User: The target is a class D sortase from Bacillales.

Target sequence: MTKTLSEAKEIVSNERNTPKVFNPKLNDIIGIISIPKLEKDLPIIVGTDDEQLNKGVGHYIGTKYPGENGQILLSGHRDTVFRGLGNLLHGDEIKLDVEYGSFSYEIVNTYIVDADDTTVINFDLDEEVLVLSTCYPFQYVGDAPQRYIIEAKPRNK

Starting minibinder: QSLAELLKEYLRLVRAMFEKVMKQLIALRNAGGDAAVLDRYERMAEDAYFDGDYDRLAEIYREVQ

A model of the two together, with the target as the first chain:
Amino acid sequence: MTKTLSEAKEIVSNERNTPKVFNPKLNDIIGIISIPKLEKDLPIIVGTDDEQLNKGVGHYIGTKYPGENGQILLSGHRDTVFRGLGNLLHGDEIKLDVEYGSFSYEIVNTYIVDADDTTVINFDLDEEVLVLSTCYPFQYVGDAPQRYIIEAKPRNK
Amino acid sequence: QSLAELLKEYLRLVRAMFEKVMKQLIALRNAGGDAAVLDRYERMAEDAYFDGDYDRLAEIYREVQ
């Protein structure tokens, strides 16, 4: 995780200017998610299998990227990268830094869904929404039956 | 229209077709479809998506109707 975060920082620093075509592939490190209240900076990796989630925060394949209209869905393990998410409240900030820019979001909703609830993934949204997902209950031993969901929207300027 | 703009438009179409496939797979899961079969289709769709293979995605979409 620390090595992957260092790689993410290099990518963001070296390619902050707009690239010609942003078309990331499975396992690519695409940026950093920062949660100031928890003092966390975490690498974002394309894919949500164990391979990616063991390295950082996974981007659900096919969901949008920062700056696009639609859902950005990020997943993380509750006992590592997303430890402490339950402390976040409406109005708290989440930042995403990617090679083409920096994006700030404000939490507008949190809720719990069943682990097999597919309605969390929504390809029909027409505005930018950042969604974080992790296992719930946070202290559950074994395969957690639910997911804790945070929704955040771009901050106004 | 530049070559880069044509590529971006093609990739947009690939992503849109991938979304259609994923929405159908979600619907089939909600309807109680065989998880192993649907997982296999999802992996196939992901491979085609990263390959930029619109025709393969469209074929998968037809297979999961």

All structures here are computed, and each swap's effect is inferred from the modelled interface rather than measured.

What happens with aspartate in place of the binder's Glu19? This first-helix glutamate forms a salt bridge with target Lys64 and lies against target Phe123.

Reply: The swap is predicted to be severely damaging, leaving no reliable binding arrangement. Aspartate keeps the charge on a shorter side chain, which may strand it near the phenyl ring, out of easy reach of the lysine.

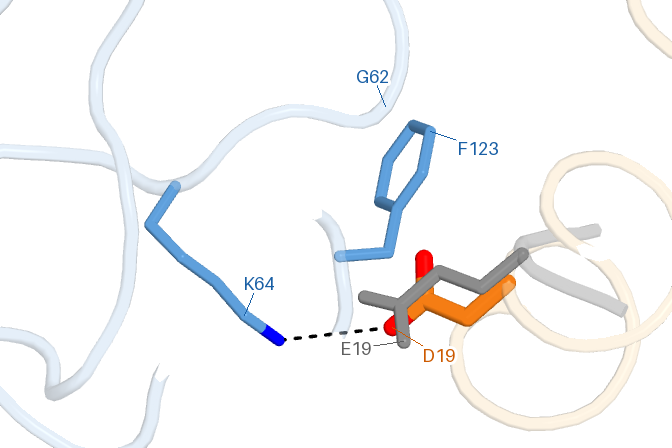
Aspartate in place of Glu19 near target Gly62, Lys64 and Phe123, with the old side chain gray, the new one orange and the target's residues blue. Here and below, any dashes link polar atoms that lie close in one sampled model; the text goes by what most predictions agree on, which may be fewer bonds.

User: And leucine in place of Glu19?

Reply: This is predicted to be damaging. Leucine touches target Gly62 and Phe123 but cannot pair with Lys64. Binder Arg15 also loses its salt bridge with target Glu68, instead meeting Lys64 and hydrogen-bonding to the Gly62 backbone. The branched bulk may be disturbing its neighbor.

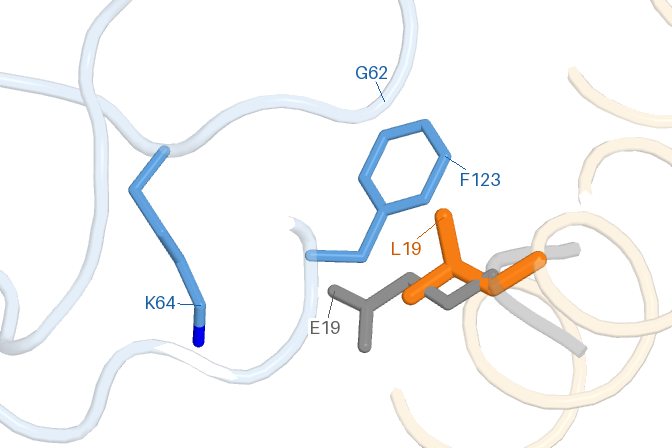
Leucine in place of Glu19, with target Gly62, Lys64 and Phe123.

User: What about glutamine in place of Arg15, which pairs with target Glu68 but sits near the like-charged Lys64?

Reply: The prediction is heavily damaging, and the binder has no dependable placement. The attraction to Glu68, which neutral glutamine cannot reproduce, probably outweighs any repulsion from Lys64.

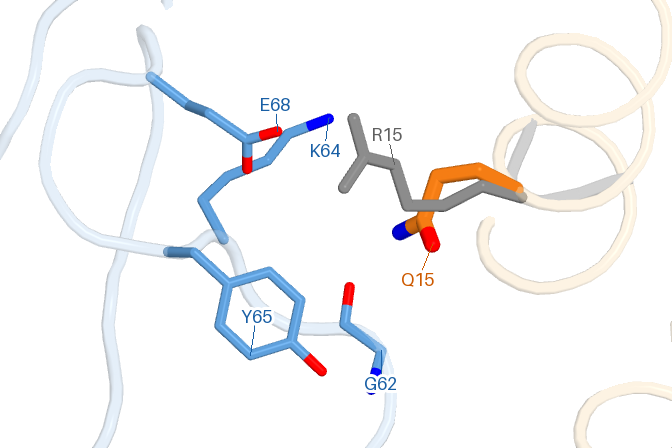
Glutamine in place of Arg15, laid onto the earlier design's pose, with target Gly62, Lys64, Tyr65 and Glu68.

User: Further along that helix, Ile26 rests on target Thr118. How does methionine do there?

Reply: It is predicted to be tolerated, with no real change, so the baseline stays. Methionine reaches target Ile121 and Phe123 instead, apparently trading one nonpolar contact for another of similar worth.

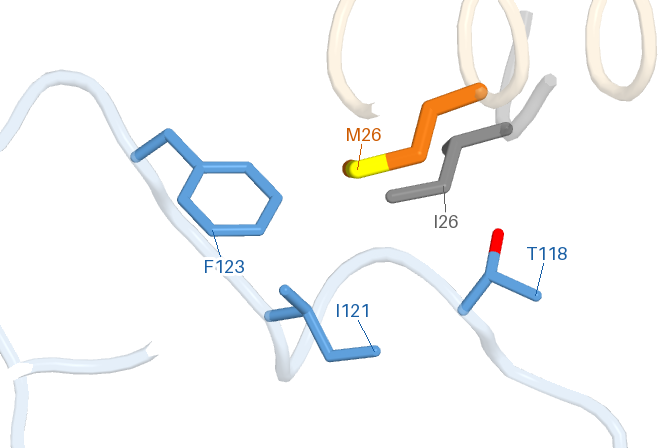
Methionine in place of Ile26, with target Thr118, Ile121 and Phe123.

User: On the second helix, Glu46 leans against target Ile61. What does tyrosine do in its place?

Reply: Tyrosine is predicted to be damaging. It still touches Ile61 and finds no new partner, so the contacts don't explain the drop.

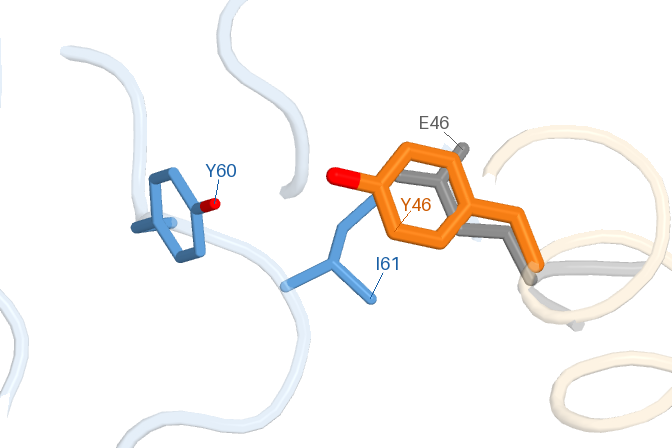
Tyrosine in place of Glu46, with target Tyr60 and Ile61.

User: Take aspartate in place of Lys23, which lies along target Phe123 and forms a salt bridge with target Asp124.

Reply: That is predicted to be very damaging, and no trustworthy complex emerges. Reversing the charge likely turns attraction to Asp124 into repulsion, while removing the long carbon chain that covers the ring.

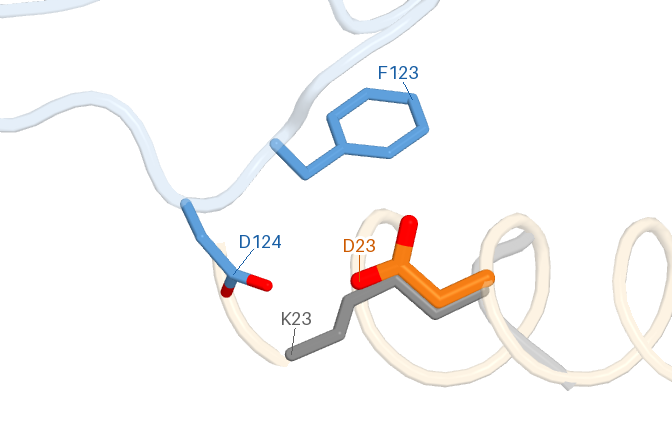
Aspartate in place of Lys23, laid onto the earlier design's pose, with target Phe123 and Asp124.

User: Leu11 contacts target Asn23. What if glutamine takes its place?

Reply: The variant is predicted to be tolerated, about level with the baseline, and is not kept. Glutamine only grazes target Val21 and Asn23, suggesting that the leucine's contact contributes little.

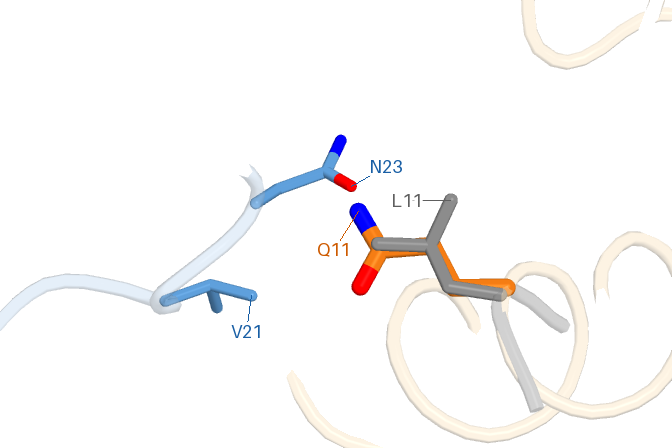
Glutamine in place of Leu11, with target Val21 and Asn23.

User: How about valine in place of Ile26, the residue against target Thr118?

Reply: The predicted effect is damaging. Valine touches target Phe123 rather than Thr118, and binder Glu19 slips off that ring. It may be too short to fill this space.

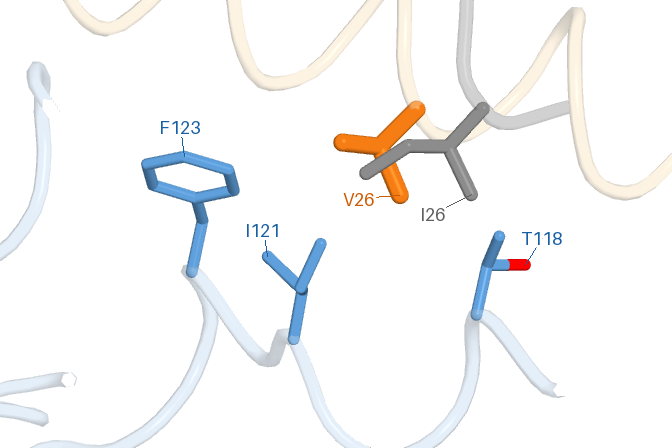
Valine in place of Ile26, with target Thr118, Ile121 and Phe123.

User: And alanine in place of Glu19, with its contacts to target Lys64 and Phe123?

Reply: Alanine is predicted to be advantageous and joins the baseline. It keeps the Phe123 contact, and binder Lys23 now rests against target Asp124. The Lys64 salt bridge appears dispensable, and a compact, helix-favoring residue may let the surfaces settle together.

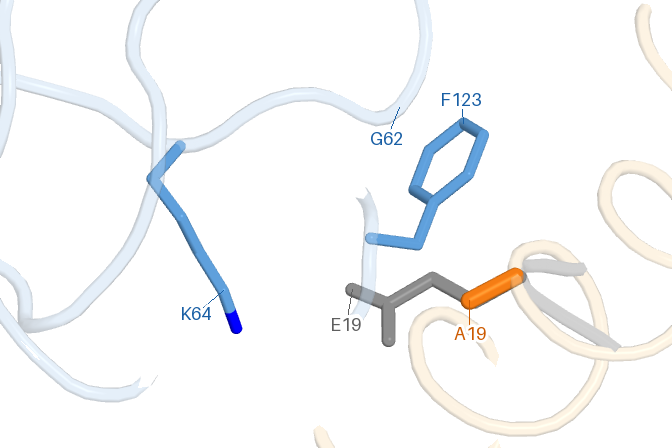
Alanine in place of Glu19, with target Gly62, Lys64 and Phe123.

User: In this baseline, Ile26 touches target Thr118 and Ile121. What does phenylalanine do in its place?

Reply: This swap is predicted to be advantageous and is carried forward. The ring sits against target Ile121 and Phe123, where its broad face probably covers the hydrophobic patch more fully.

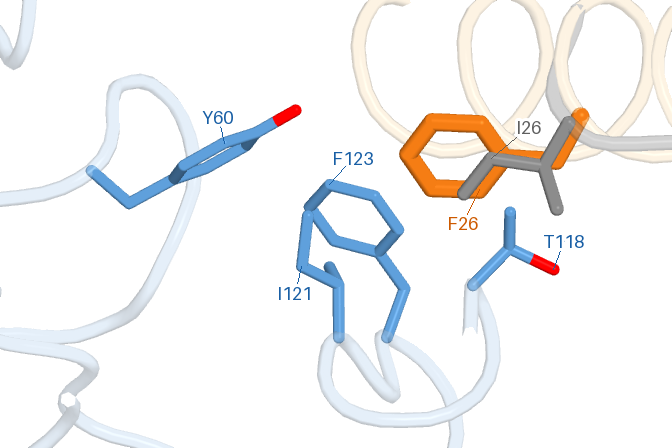
Phenylalanine in place of Ile26, with target Tyr60, Thr118, Ile121 and Phe123.

User: What about glycine in place of Ala19, whose methyl group meets target Phe123?

Reply: Glycine is predicted to be damaging. It hardly reaches Phe123, although binder Arg15 gains contact with target Gly62 and Lys64. Losing the methyl likely costs both packing and helix stability.

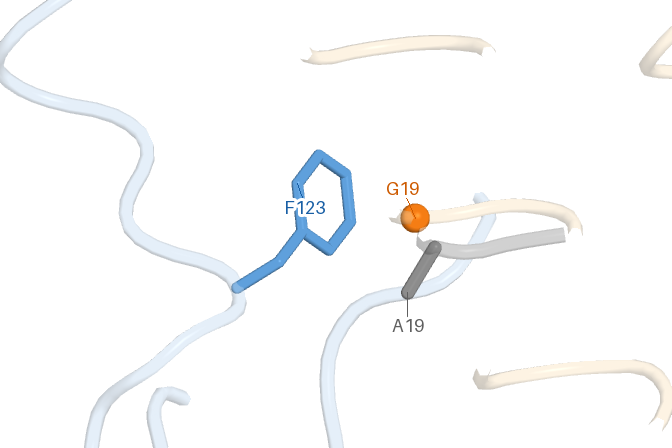
Glycine in place of Ala19, with target Phe123.

User: Suppose leucine takes the place of Phe26, which sits against target Ile121 and Phe123.

Reply: The result is predicted to be strongly damaging. Leucine touches both residues and target Thr118 too, so lost partners are not the explanation. The ring's size and flat shape may be what counts.

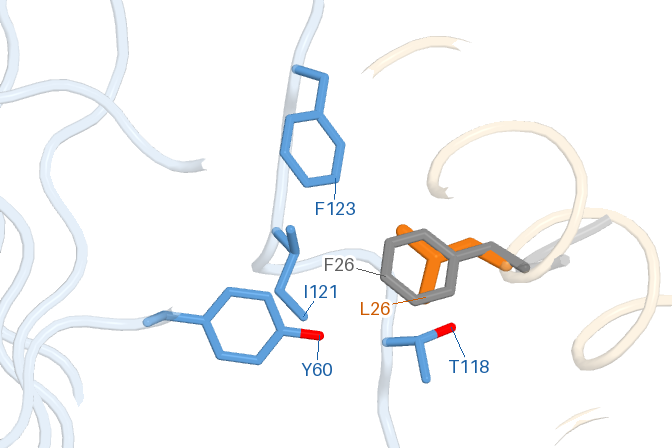
Leucine in place of Phe26, with target Tyr60, Thr118, Ile121 and Phe123.

User: One variant has tyrosine in place of Phe18 and leucine in place of Phe50. Phe18 contacts target Ile61 and Gly62. Phe50, on the second helix, nestles among target Lys25, Leu26, Val46 and Ile61, with a backbone hydrogen bond to Lys25. How does it fare?

Reply: Together the swaps are predicted to be severely damaging. Tyr18 keeps Gly62 but exchanges Ile61 for target Phe123, while Leu50 retains only Leu26 and Ile61 and loses the hydrogen bond. Binder Glu46 leaves Ile61, and binder Tyr49 picks up Gly62. The cluster around Ile61 seems to loosen, but neither swap can be blamed individually.

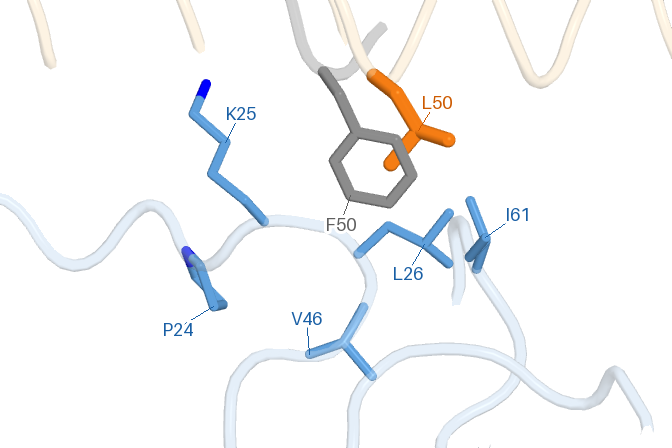
Leucine in place of Phe50, with target Pro24, Lys25, Leu26, Val46 and Ile61.

User: Met22, in the first helix, also lies against target Phe123. What about serine there?

Reply: Serine is predicted to be highly damaging. It still touches Phe123, but a small polar group presumably buries much less of the ring than methionine does.

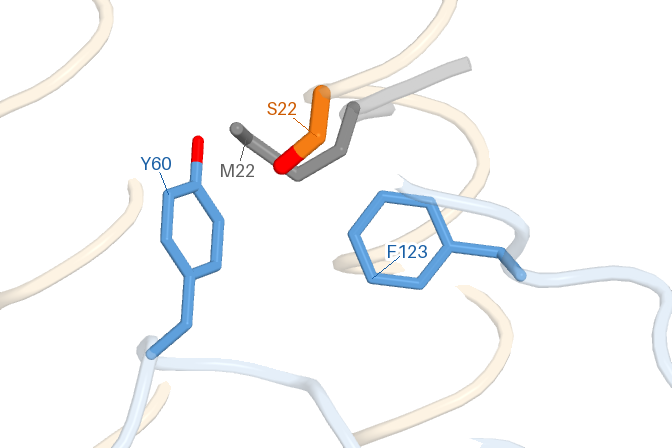
Serine in place of Met22, with target Tyr60 and Phe123.

User: And asparagine in place of Phe26, beside target Ile121 and Phe123?

Reply: A strongly damaging effect is predicted. Asparagine touches only target Thr118, and its short, polar side chain probably leaves the hydrophobic patch uncovered.

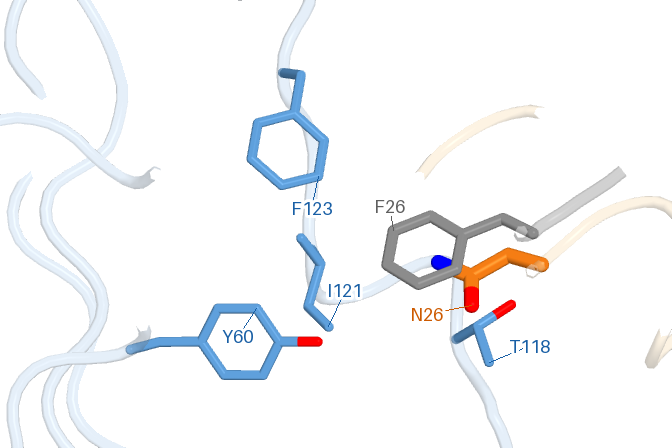
Asparagine in place of Phe26, with target Tyr60, Thr118, Ile121 and Phe123.

User: What about phenylalanine in place of Leu7, together with glutamine in place of Ala19? The old residues touch target Val21 and Phe123, respectively.

Reply: The pair is predicted to be advantageous, and both swaps enter the baseline. Phe7 stays on Val21. Gln19 keeps Phe123 and hydrogen-bonds to the backbone of target Gly62, while binder Arg15 gains contact with target Lys64. An uncharged amide can donate a hydrogen bond that glutamate cannot, which may help, but the credit cannot be divided between the swaps.

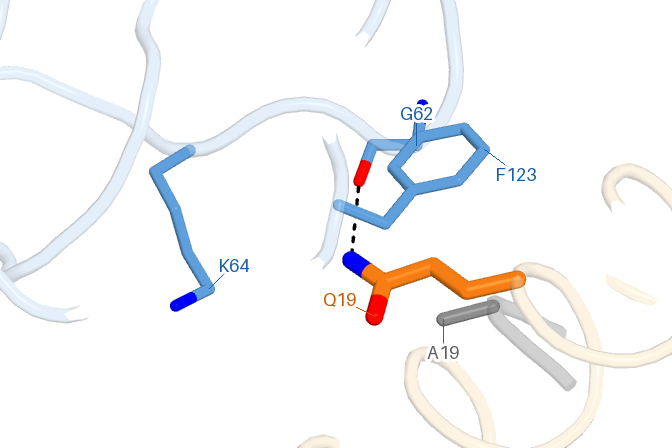
Glutamine in place of Ala19, with target Gly62, Lys64 and Phe123.

User: Gly52, in a binder loop, has no consistent contact with the target. What does aspartate do in its place?

Reply: It is predicted to be tolerated without a clear gain, so glycine stays. Aspartate hydrogen-bonds to target Asn23 and forms a salt bridge with target Lys25. Competition from water, or the loss of glycine's flexibility, may cancel the benefit.

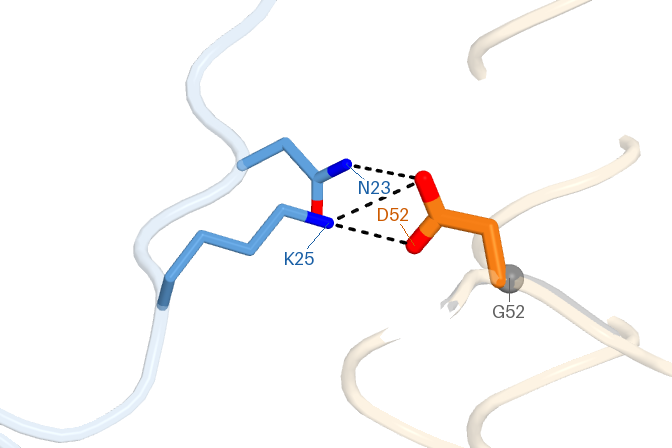
Aspartate in place of Gly52, with target Asn23 and Lys25.

User: And arginine in place of both Lys8 and Leu13? Lys8 rests on target Val21, while Leu13 makes no lasting contact.

Reply: This variant is predicted to be tolerated, with essentially no change, and is not adopted. Arg8 keeps the Val21 contact and Arg13 stays clear of the target, so the interface probably sees little difference.

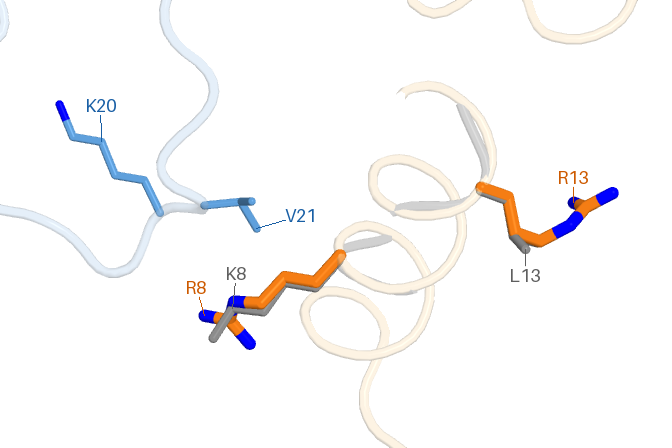
Arginine in place of Lys8 and Leu13, with target Lys20 and Val21.

User: Which design comes out best overall, and what does this target want from a binder?

Reply: The best has phenylalanine in place of Leu7, glutamine in place of Glu19 and phenylalanine in place of Ile26. Its modelled interface is confident and far better than the starting one.

Final sequence: QSLAELFKEYLRLVRAMFQKVMKQLFALRNAGGDAAVLDRYERMAEDAYFDGDYDRLAEIYREVQ

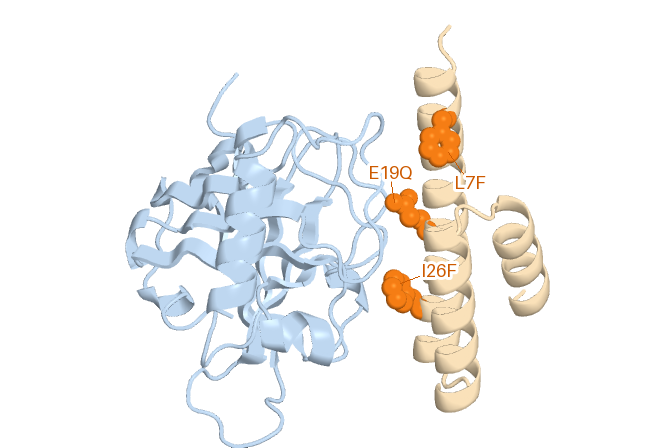
The whole final complex, with the target pale blue, the binder pale orange and side chains that differ from the start as orange spheres.

The predictions favor generous nonpolar cover for target Ile121 and Phe123, supplied by an aromatic ring at binder position 26 and a long hydrophobic side chain at 22. Smaller or polar replacements there fare poorly. They also favor long, positive residues at binder positions 15 and 23, facing target Glu68 and Asp124. Glutamine at 15 and aspartate at 23 are swaps to avoid.

Binder position 19 does well with alanine, or with glutamine reaching the target's Gly62 backbone, though glutamine appears only alongside Phe7. Aspartate, leucine and glycine are disfavored there.

Around target Ile61, the predictions favor keeping binder Phe18 and Phe50, judged only as a pair, and glutamate over tyrosine at 46. Binder Tyr49 also lines this patch, and binder Arg43 pairs with target Asp49 in the final model, but neither is varied. Binder positions 8, 11, 13 and 52 look more permissive, and adding polar contacts at 52 brings no predicted gain.